The target was an AlpA family transcriptional regulator from Comamonas.

Target sequence: MCNLMIENMMKNSISPEDRFLRLPEVLERLTVSRSSFYAGMKTGIFPAPKKLGARTSVWLDSEITEFIRSFYQSK

Starting binder: PPLSPEEKLELFARIAGKAERLYAEKAAGLPERFRRIAREARREARRLARRRIEENIETMDEKAIFGTVMDVWDIKQAEAVDRIERIAAQ

Co-folded model of the target and the binder:
């Protein structure tokens, strides 16, 4: 792998990996109340969380971002 | 540059159209009587979300328009699901 290529990705702020979001950031990204978010989770419309343990749910940043972007696309 | 009121309503229509399609897909497997309940809830959600946006048109930005659609649709569709479940449990 070329070291210059890696350096350019980092200098241009292109992340080579996704990151996990916890509930507060998901609510902020979606601009919804907590009650509205749970309603949408009940109906199954939001991207599914990932379990990191028995009590920890997280969401992929890329999946939340793509979910939001889909509302701005034609069709 | 900031969206005009007309552009904000066009954005609302685009976002609401996607929300409507997603929730219609969720209802597609239900018997017609229950699909009617879900459809009425989607109509109410569109009416209420549009009203709220129009009442606040000068201050709403893109993110607020998206959030309004999600808040209203999620709540109204969850209420419809609860009603359907009560009827089906009889």
């Amino acid at each position: 792998m070329c070291n210059l290529m890696i350096e350019n990705m980092m200098k241009n702020s292109i992340s080579p990996e996704d990151r996990f979001l916890r509930l507060p950031e998901v609510l902020e990204r979606l601009t919804v109340s907590r009650s509205s978010f749970y309603a949408g989770m009940k109906t199954g419309i939001f991207p599914a969380p990932k379990k990191l343990g028995a009590r920890t749910s997280v969401w992929l940043d890329s999946e939340i971002t793509e979910f939001i972007r889909s509302f701005y696309q034609s069709k | 540059p900031p969206l005009s009121p007309e552009e904000k309503l066009e954005l609302f229509a685009r976002i609401a159209g996607k929300a409507e399609r997603l929730y219609a897909e969720k209802a597609a497997g239900l018997p017609e009587r229950f699909r009617r309940i879900a459809r009425e809830a989607r109509r109410e959600a569109r009416r209420l979300a549009r009203r709220r946006i129009e009442e606040n048109i000068e201050t709403m930005d893109e993110k607020a328009i998206f959030g309004t659609v999600m808040d209203v649709w999620d709540i109204k569709q969850a209420e419809a699901v609860d009603r359907i479940e009560r009827i089906a449990a009889q």

Every structure and every change in binding described here was predicted, and none was measured.

The mutant E62→D/D74→A was a far better predicted binder than the starting design. The binder's D74 had hydrogen-bonded to target S36 while lying against G40 and F46, whereas alanine simply rested on S36. Removing a charge from this partly nonpolar spot may have been worth more than the lost bond. At binder position 62, packing on target Y72 gave way to a backbone-mediated hydrogen bond with it. The swaps' shares could not be separated, and both entered the new reference.

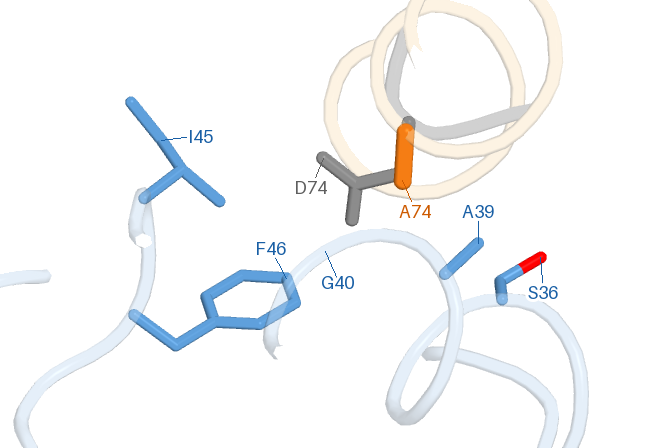
D74→A near target S36, A39, G40, I45 and F46, with the old side chain gray, the new one orange and the target's residues blue. Each close-up shows one of several predicted models, with close polar atoms joined by dashes; the text follows the consensus of the predictions, so the two can differ.

L11→I/A78→Q came out behind in the prediction and was dropped. The binder's L11 had packed on target Y72, which isoleucine hardly reached. Glutamine extended the contact at binder position 78 from target A39 to K42, but the binder's Y23 and I75 lost their packing on target T43 and S36. These small losses may have outweighed the added reach.

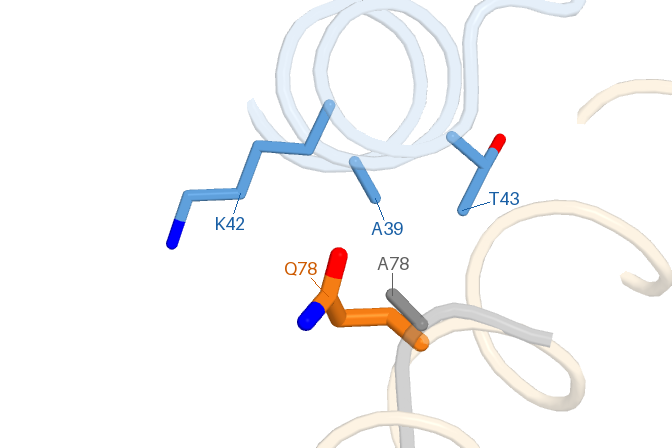
A78→Q beside target A39, K42 and T43.

With D62→S/M70→R, the binder was much less likely to bind, by the model, and could not be placed reliably on the target. Its M70 had sat among target V32, F67 and F71. Arginine would bring a charge into that hydrophobic cluster, a plausible cause, although the swap at 62 also replaced a residue bonded to target Y72.

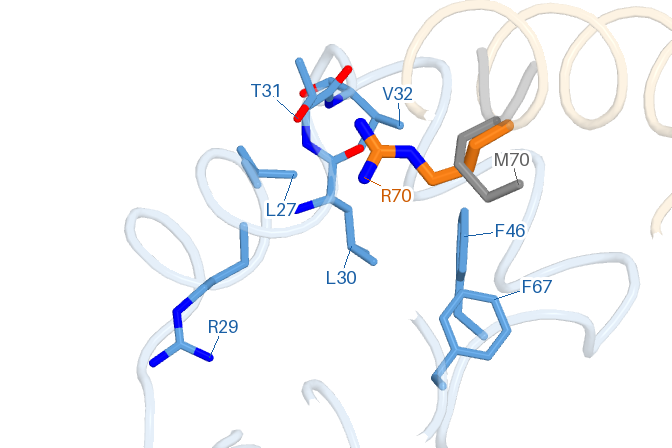
M70→R overlaid on the reference pose, among target L30, V32, F46 and F67.

D62→S/D82→Y ranked level with the reference, which was retained. Serine at binder position 62 only grazed target Y72, and tyrosine at 82 gave up a salt bridge to target K42 without finding a steady partner. The binder's K63 gained a hydrogen bond to target T31. Neither aspartate seemed essential, which pointed to M70→R as the main trouble in the preceding mutant.

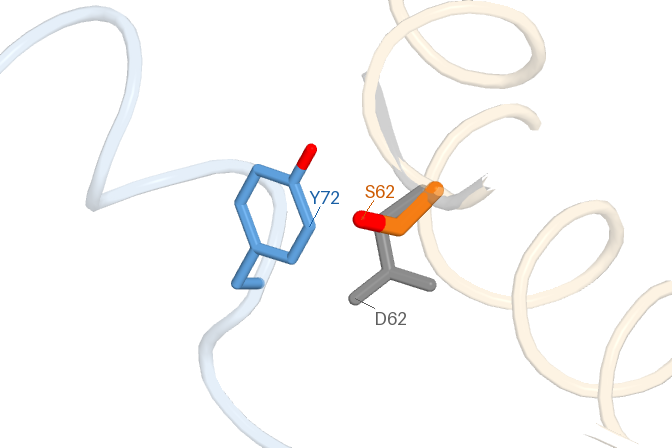
D62→S next to target Y72.

K63→R/A78→K left predicted binding about where it was. Arginine at binder position 63 kept lysine's hydrogen bond to the backbone of target E28 and its packing on T31, though not the salt bridge to E28. Lysine at 78 lay along target A39 and K42, where added packing may have offset the repulsion between neighboring positive charges.

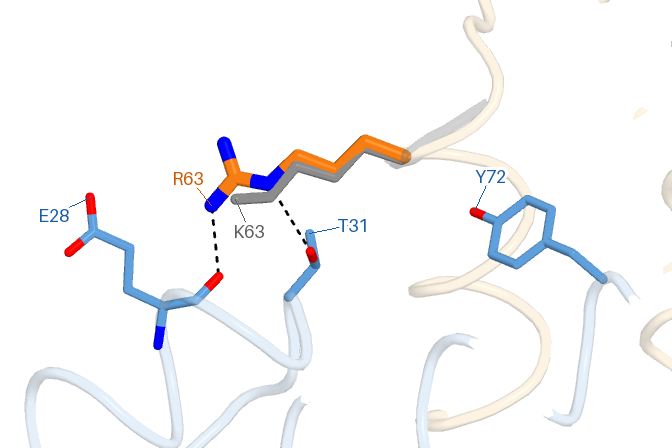
K63→R with target E28, T31 and Y72.

K26→T/M70→W was a far poorer predicted binder, and the model found no trustworthy arrangement for the complex. The binder's K26 had reached the backbone of target G44, probably too far for threonine. Tryptophan at 70 suited the hydrophobic character of target V32, F67 and F71, but its large, rigid rings may not have fitted where a flexible methionine had.

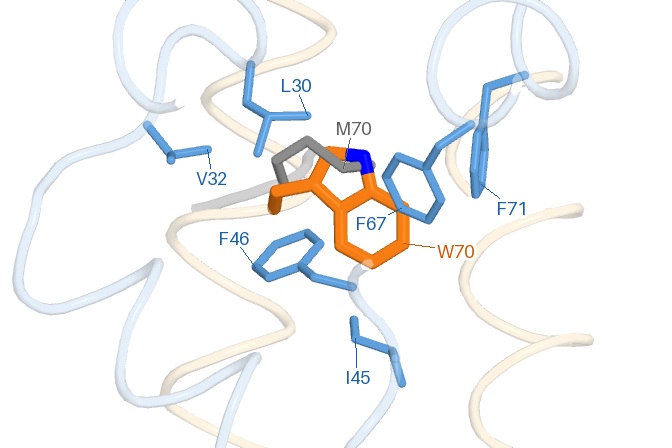
M70→W among target L30, V32, I45, F46, F67 and F71.

For K18→R/K26→R the prediction scarcely moved, and the reference stood. The binder's R18 still packed on target S70 and F71 and added a hydrogen bond to S70, while its R26 reproduced lysine's bond to the backbone of target G44. Both sites apparently accepted either long, basic side chain.

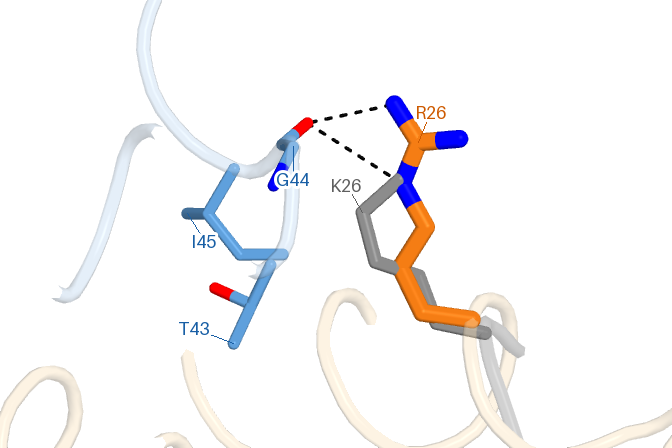
K26→R alongside target T43, G44 and I45.

R14→E/Y23→V came out neither ahead nor behind. Glutamate at binder position 14 packed on target Y72 as arginine had, despite the reversed charge. Valine at 23 kept tyrosine's contact with target I45 but not with T43. Small gains elsewhere, including packing of the binder's M70 and A74 on target F46, may have compensated.

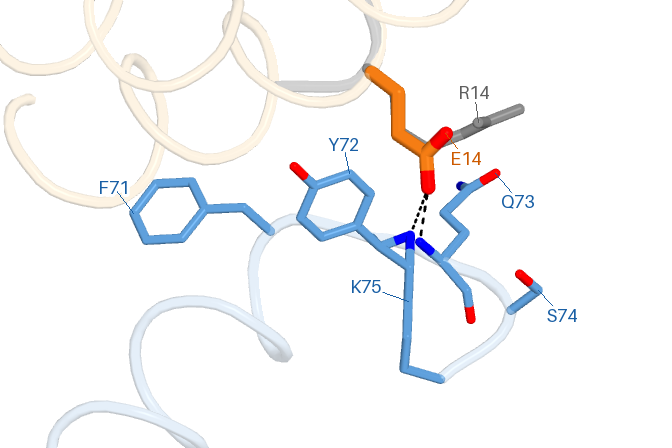
R14→E near target F71, Y72, Q73, S74 and K75.

I15→F/A78→L was more likely to bind, by the model, and became the reference. Phenylalanine at binder position 15 met the same target residues as isoleucine, F71 and Y72, but offered their rings an aromatic face. Leucine at 78 spread beyond target A39 to K42 and T43 without adding a polar group. The binder's R14 gained hydrogen bonds with target Y72 and S74, while its L11 lost contact with Y72. Fuller nonpolar packing was a reasonable explanation, though neither swap was tested alone.

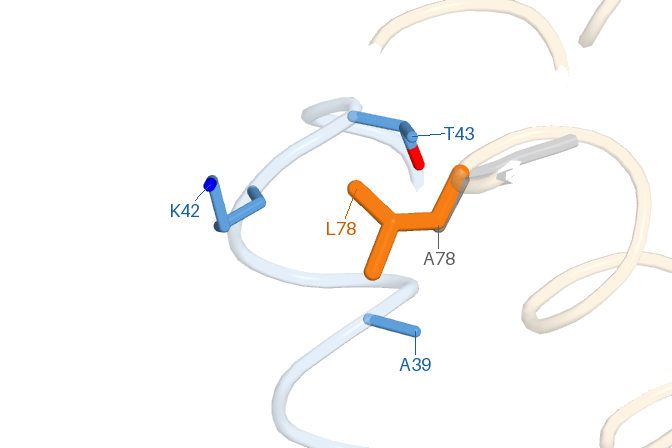
A78→L against target A39, K42 and T43.

D71→Q/L78→M was about as good a predicted binder as this new reference and did not replace it. Glutamine at binder position 71 lost aspartate's hydrogen bond to target S36 but kept the one to the backbone of S33. Methionine at 78 touched only target A39. New hydrogen bonds from the binder's K63 to target E28 and T31 may have evened the balance.

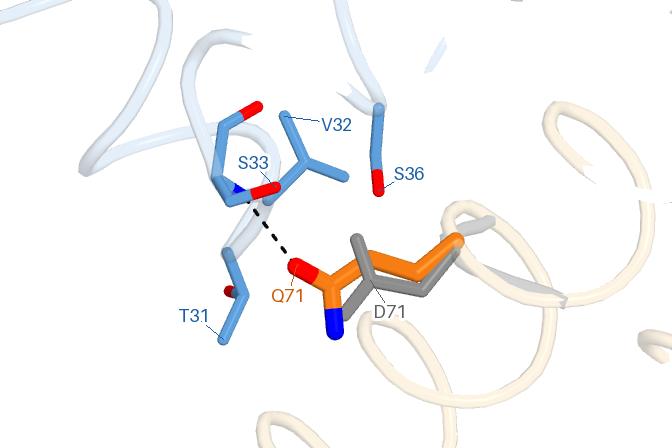
D71→Q with target T31, V32, S33 and S36.

The model ranked K18→Y/G67→Y far worse and gave it no dependable binding geometry. The binder's G67 had faced target L30, T31 and V32 with very little contact, so a tyrosine there may have wedged the surfaces apart. The other tyrosine replaced a flexible lysine lying along target S70, F71 and S74, and could also have contributed.

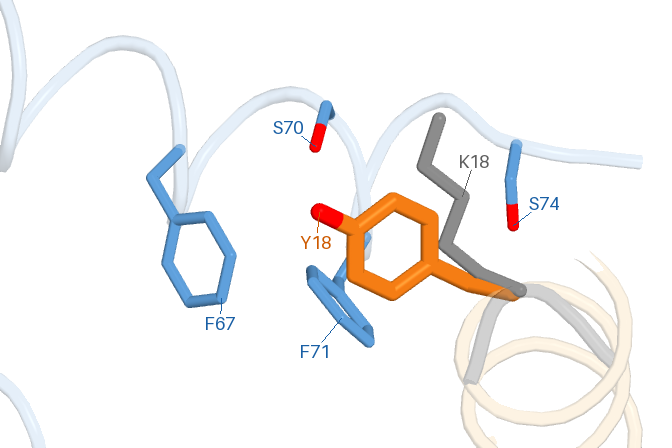
K18→Y overlaid on the reference pose, near target F67, S70, F71 and S74.

K18→I/A74→V was a poorer predicted binder. Isoleucine at binder position 18 no longer reached target S70. Valine at 74 touched target S36, A39, G40 and F46, where alanine in this reference touched only A39, yet the binder's D71 lost its packing on S36. The extra contacts may have reflected crowding by a branched side chain.

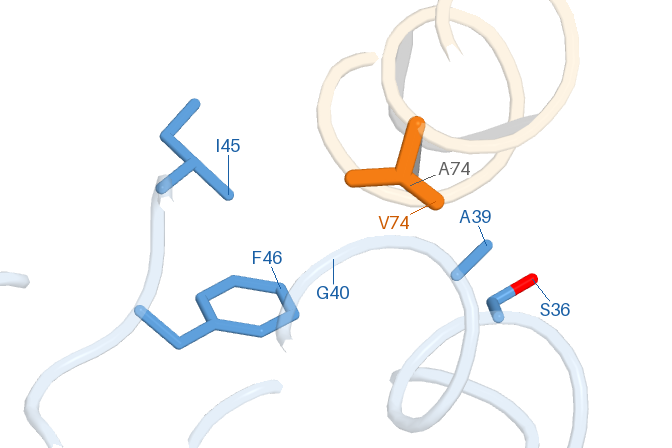
A74→V among target S36, A39, G40, I45 and F46.

F15→I/D71→V fell far behind in the prediction. Isoleucine, the original residue at binder position 15, still packed on target F71 and Y72, but the neighboring R14 lost its hydrogen bonds to the target. Valine at 71 kept the packing on target V32 and S36 and could bond to neither S36 nor the S33 backbone. Since glutamine had kept the S33 bond and been tolerated, leaving that backbone unpartnered was probably part of the cost.

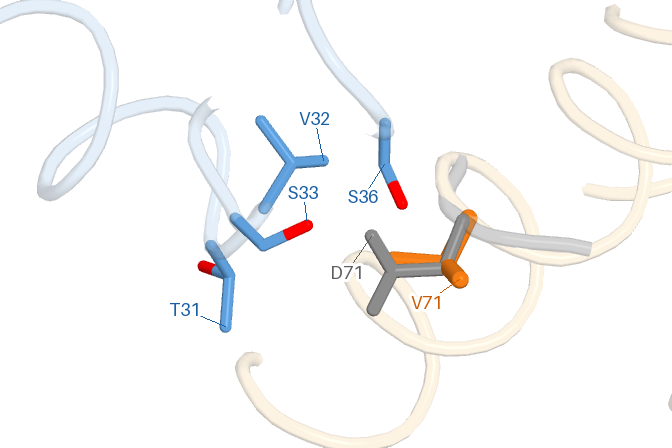
D71→V beside target T31, V32, S33 and S36.

A19→G/D62→Y also ranked far worse. Binder position 19 had little contact with target F71 before or after, but glycine tends to destabilize a helix. Tyrosine at 62 packed on target Y72 without aspartate's hydrogen bond, and the binder's R14 and K18 came away from target S74. As serine had been tolerated at 62, bulk was a likelier problem there than the missing bond.

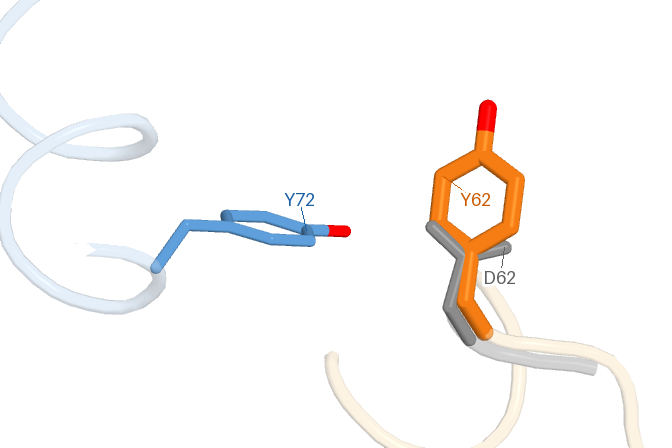
D62→Y next to target Y72.

By the model, K18→T/G67→L was much less likely to bind. Threonine at binder position 18 hydrogen-bonded to target S74 but lost S70. Leucine at 67 packed on target V32, while the binder's D71 lost both its own contact with V32 and its bond to the S33 backbone, and its F66 left target I68. Filling the space beside the glycine seemed to displace more useful contacts.

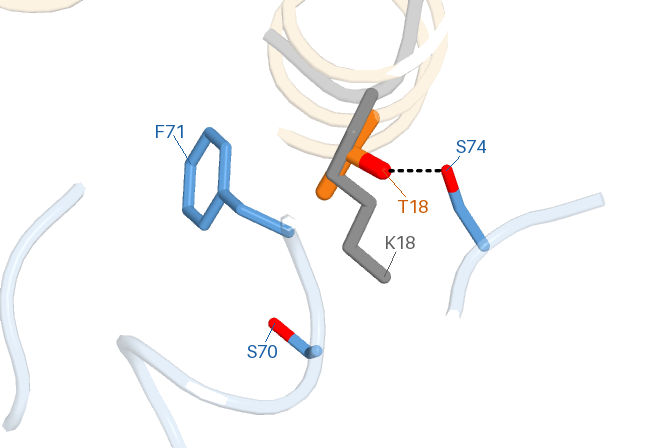
K18→T with target S70, F71 and S74.

D62→I/K63→Y came out far behind the reference in the prediction. Isoleucine at binder position 62 kept the packing on target Y72 but not the hydrogen bond. Position 63, previously in only faint contact, gained a backbone-mediated bond to target T31, and the binder's K18 lost target S74. These modest changes did not account for so large a drop.

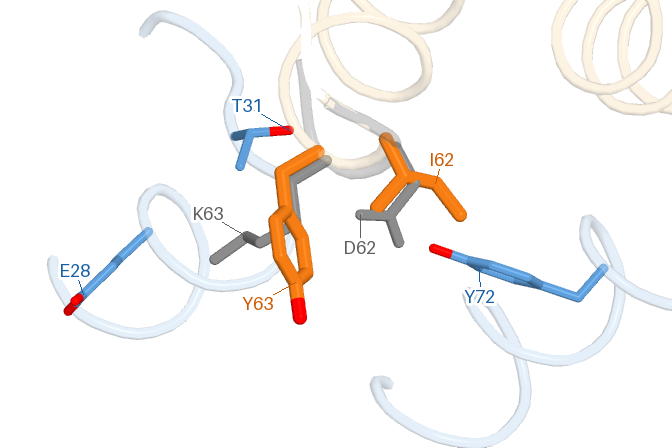
K63→Y and D62→I near target E28, T31 and Y72.

K26→F/A74→M made a far poorer predicted binder. Phenylalanine at binder position 26 rested on target T43 and could not replace lysine's bond to the G44 backbone. Methionine at 74 reached target S36, I45 and F46, while the binder's M70, D71 and L78 lost packing on target F46, S36 and T43, respectively. As with valine, a larger residue at 74 appeared to compete with its neighbors.

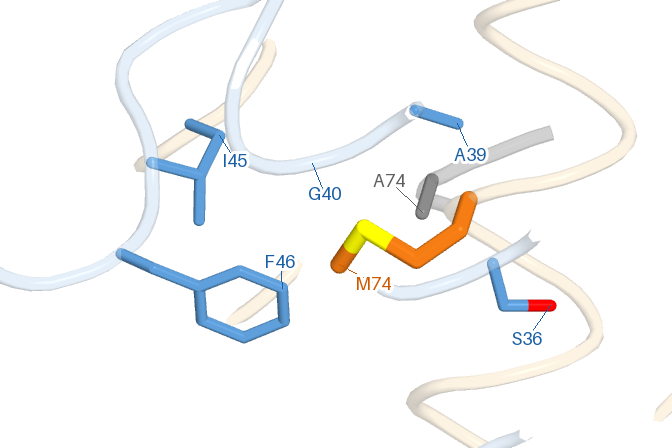
A74→M among target S36, A39, G40, I45 and F46.

Predicted binding was far worse for K18→S/M70→Y. Serine at binder position 18 bonded to the backbone of target F71 but lost S70 and S74. Tyrosine at 70 reached target F37 and G40 and bonded to the F37 backbone, yet gave up methionine's contact with target F71. The binder's D71 also lost its bond to target S33. The ring may have shifted the helix out of its preferred fit.

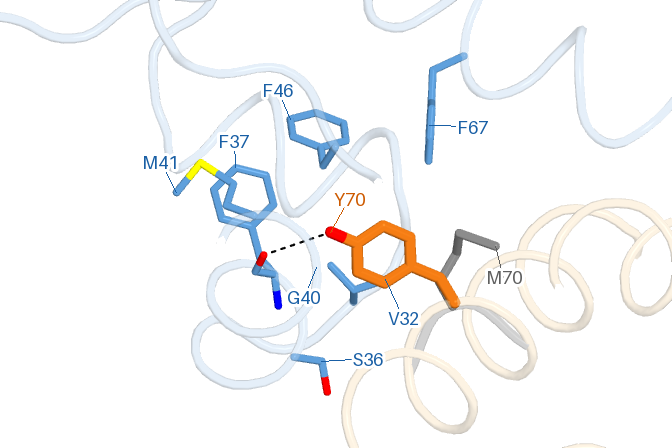
M70→Y among target V32, F37, G40, F46 and F67.

S4→T/D71→E ranked much the same as the reference and was not kept. Binder position 4 lay in a loop and made no lasting target contact with either residue. Glutamate at 71 behaved as glutamine had, losing the hydrogen bond to target S36 while preserving the one to the S33 backbone, which again looked the more important.

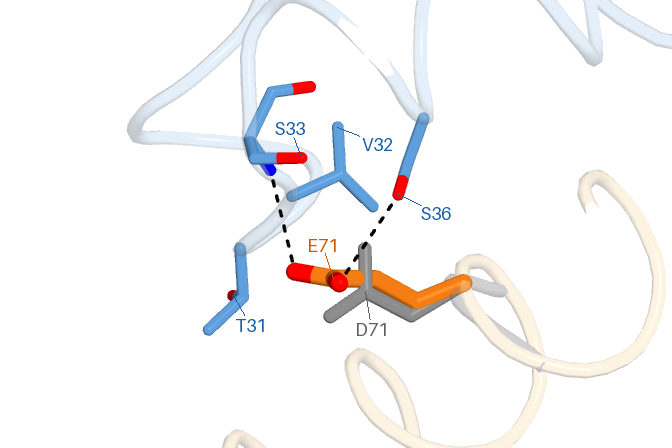
D71→E with target T31, V32, S33 and S36.

The best design overall carried E62→D/D74→A/I15→F/A78→L. It was a far better predicted binder than the start, with a confidently modelled interface.

Final binder: PPLSPEEKLELFARFAGKAERLYAEKAAGLPERFRRIAREARREARRLARRRIEENIETMDDKAIFGTVMDVWAIKQLEAVDRIERIAAQ

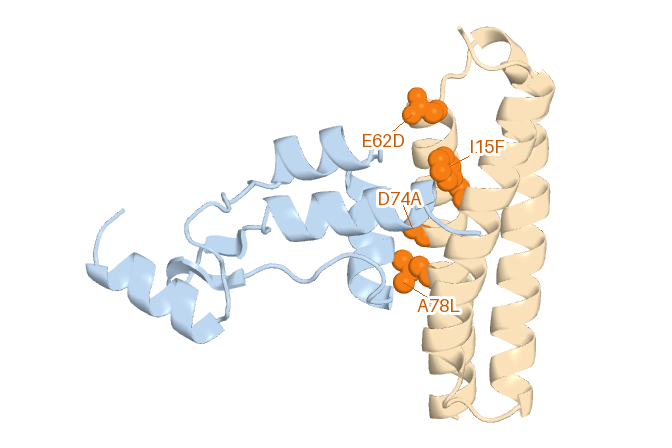
The whole final complex, with the target pale blue, the binder pale orange and side chains that differ from the start as orange spheres.

Because the swaps came in pairs, the preferences of single positions remained inferences. The predictions favored a hydrophobic center, with the binder's F15, L22, F66 and M70 gathered around target F71 and also covering L30, V32, I45, F46, F67, I68 and Y72. Position 70 did best as a flexible methionine, and every mutant with a charged or aromatic residue there ranked far worse. Along the same binder helix, the model favored glycine at 67, alanine at 74 and a larger nonpolar residue, leucine or methionine, at 78 over target A39.

Around that center, the predictions favored a polar side chain at binder position 71 (aspartate, glutamate or glutamine) able to bond to the backbone of target S33. They favored lysine or arginine at 18, along target S70 and F71, and at 26, reaching the backbone of target G44, with a small polar residue at 62 beside target Y72. Binder positions 14, 23 and 82 appeared more forgiving. The changes to avoid, by the model, were added bulk at 62, 67, 70 or 74 and the loss of the hydrogen bonds to the target's backbone at S33 and G44.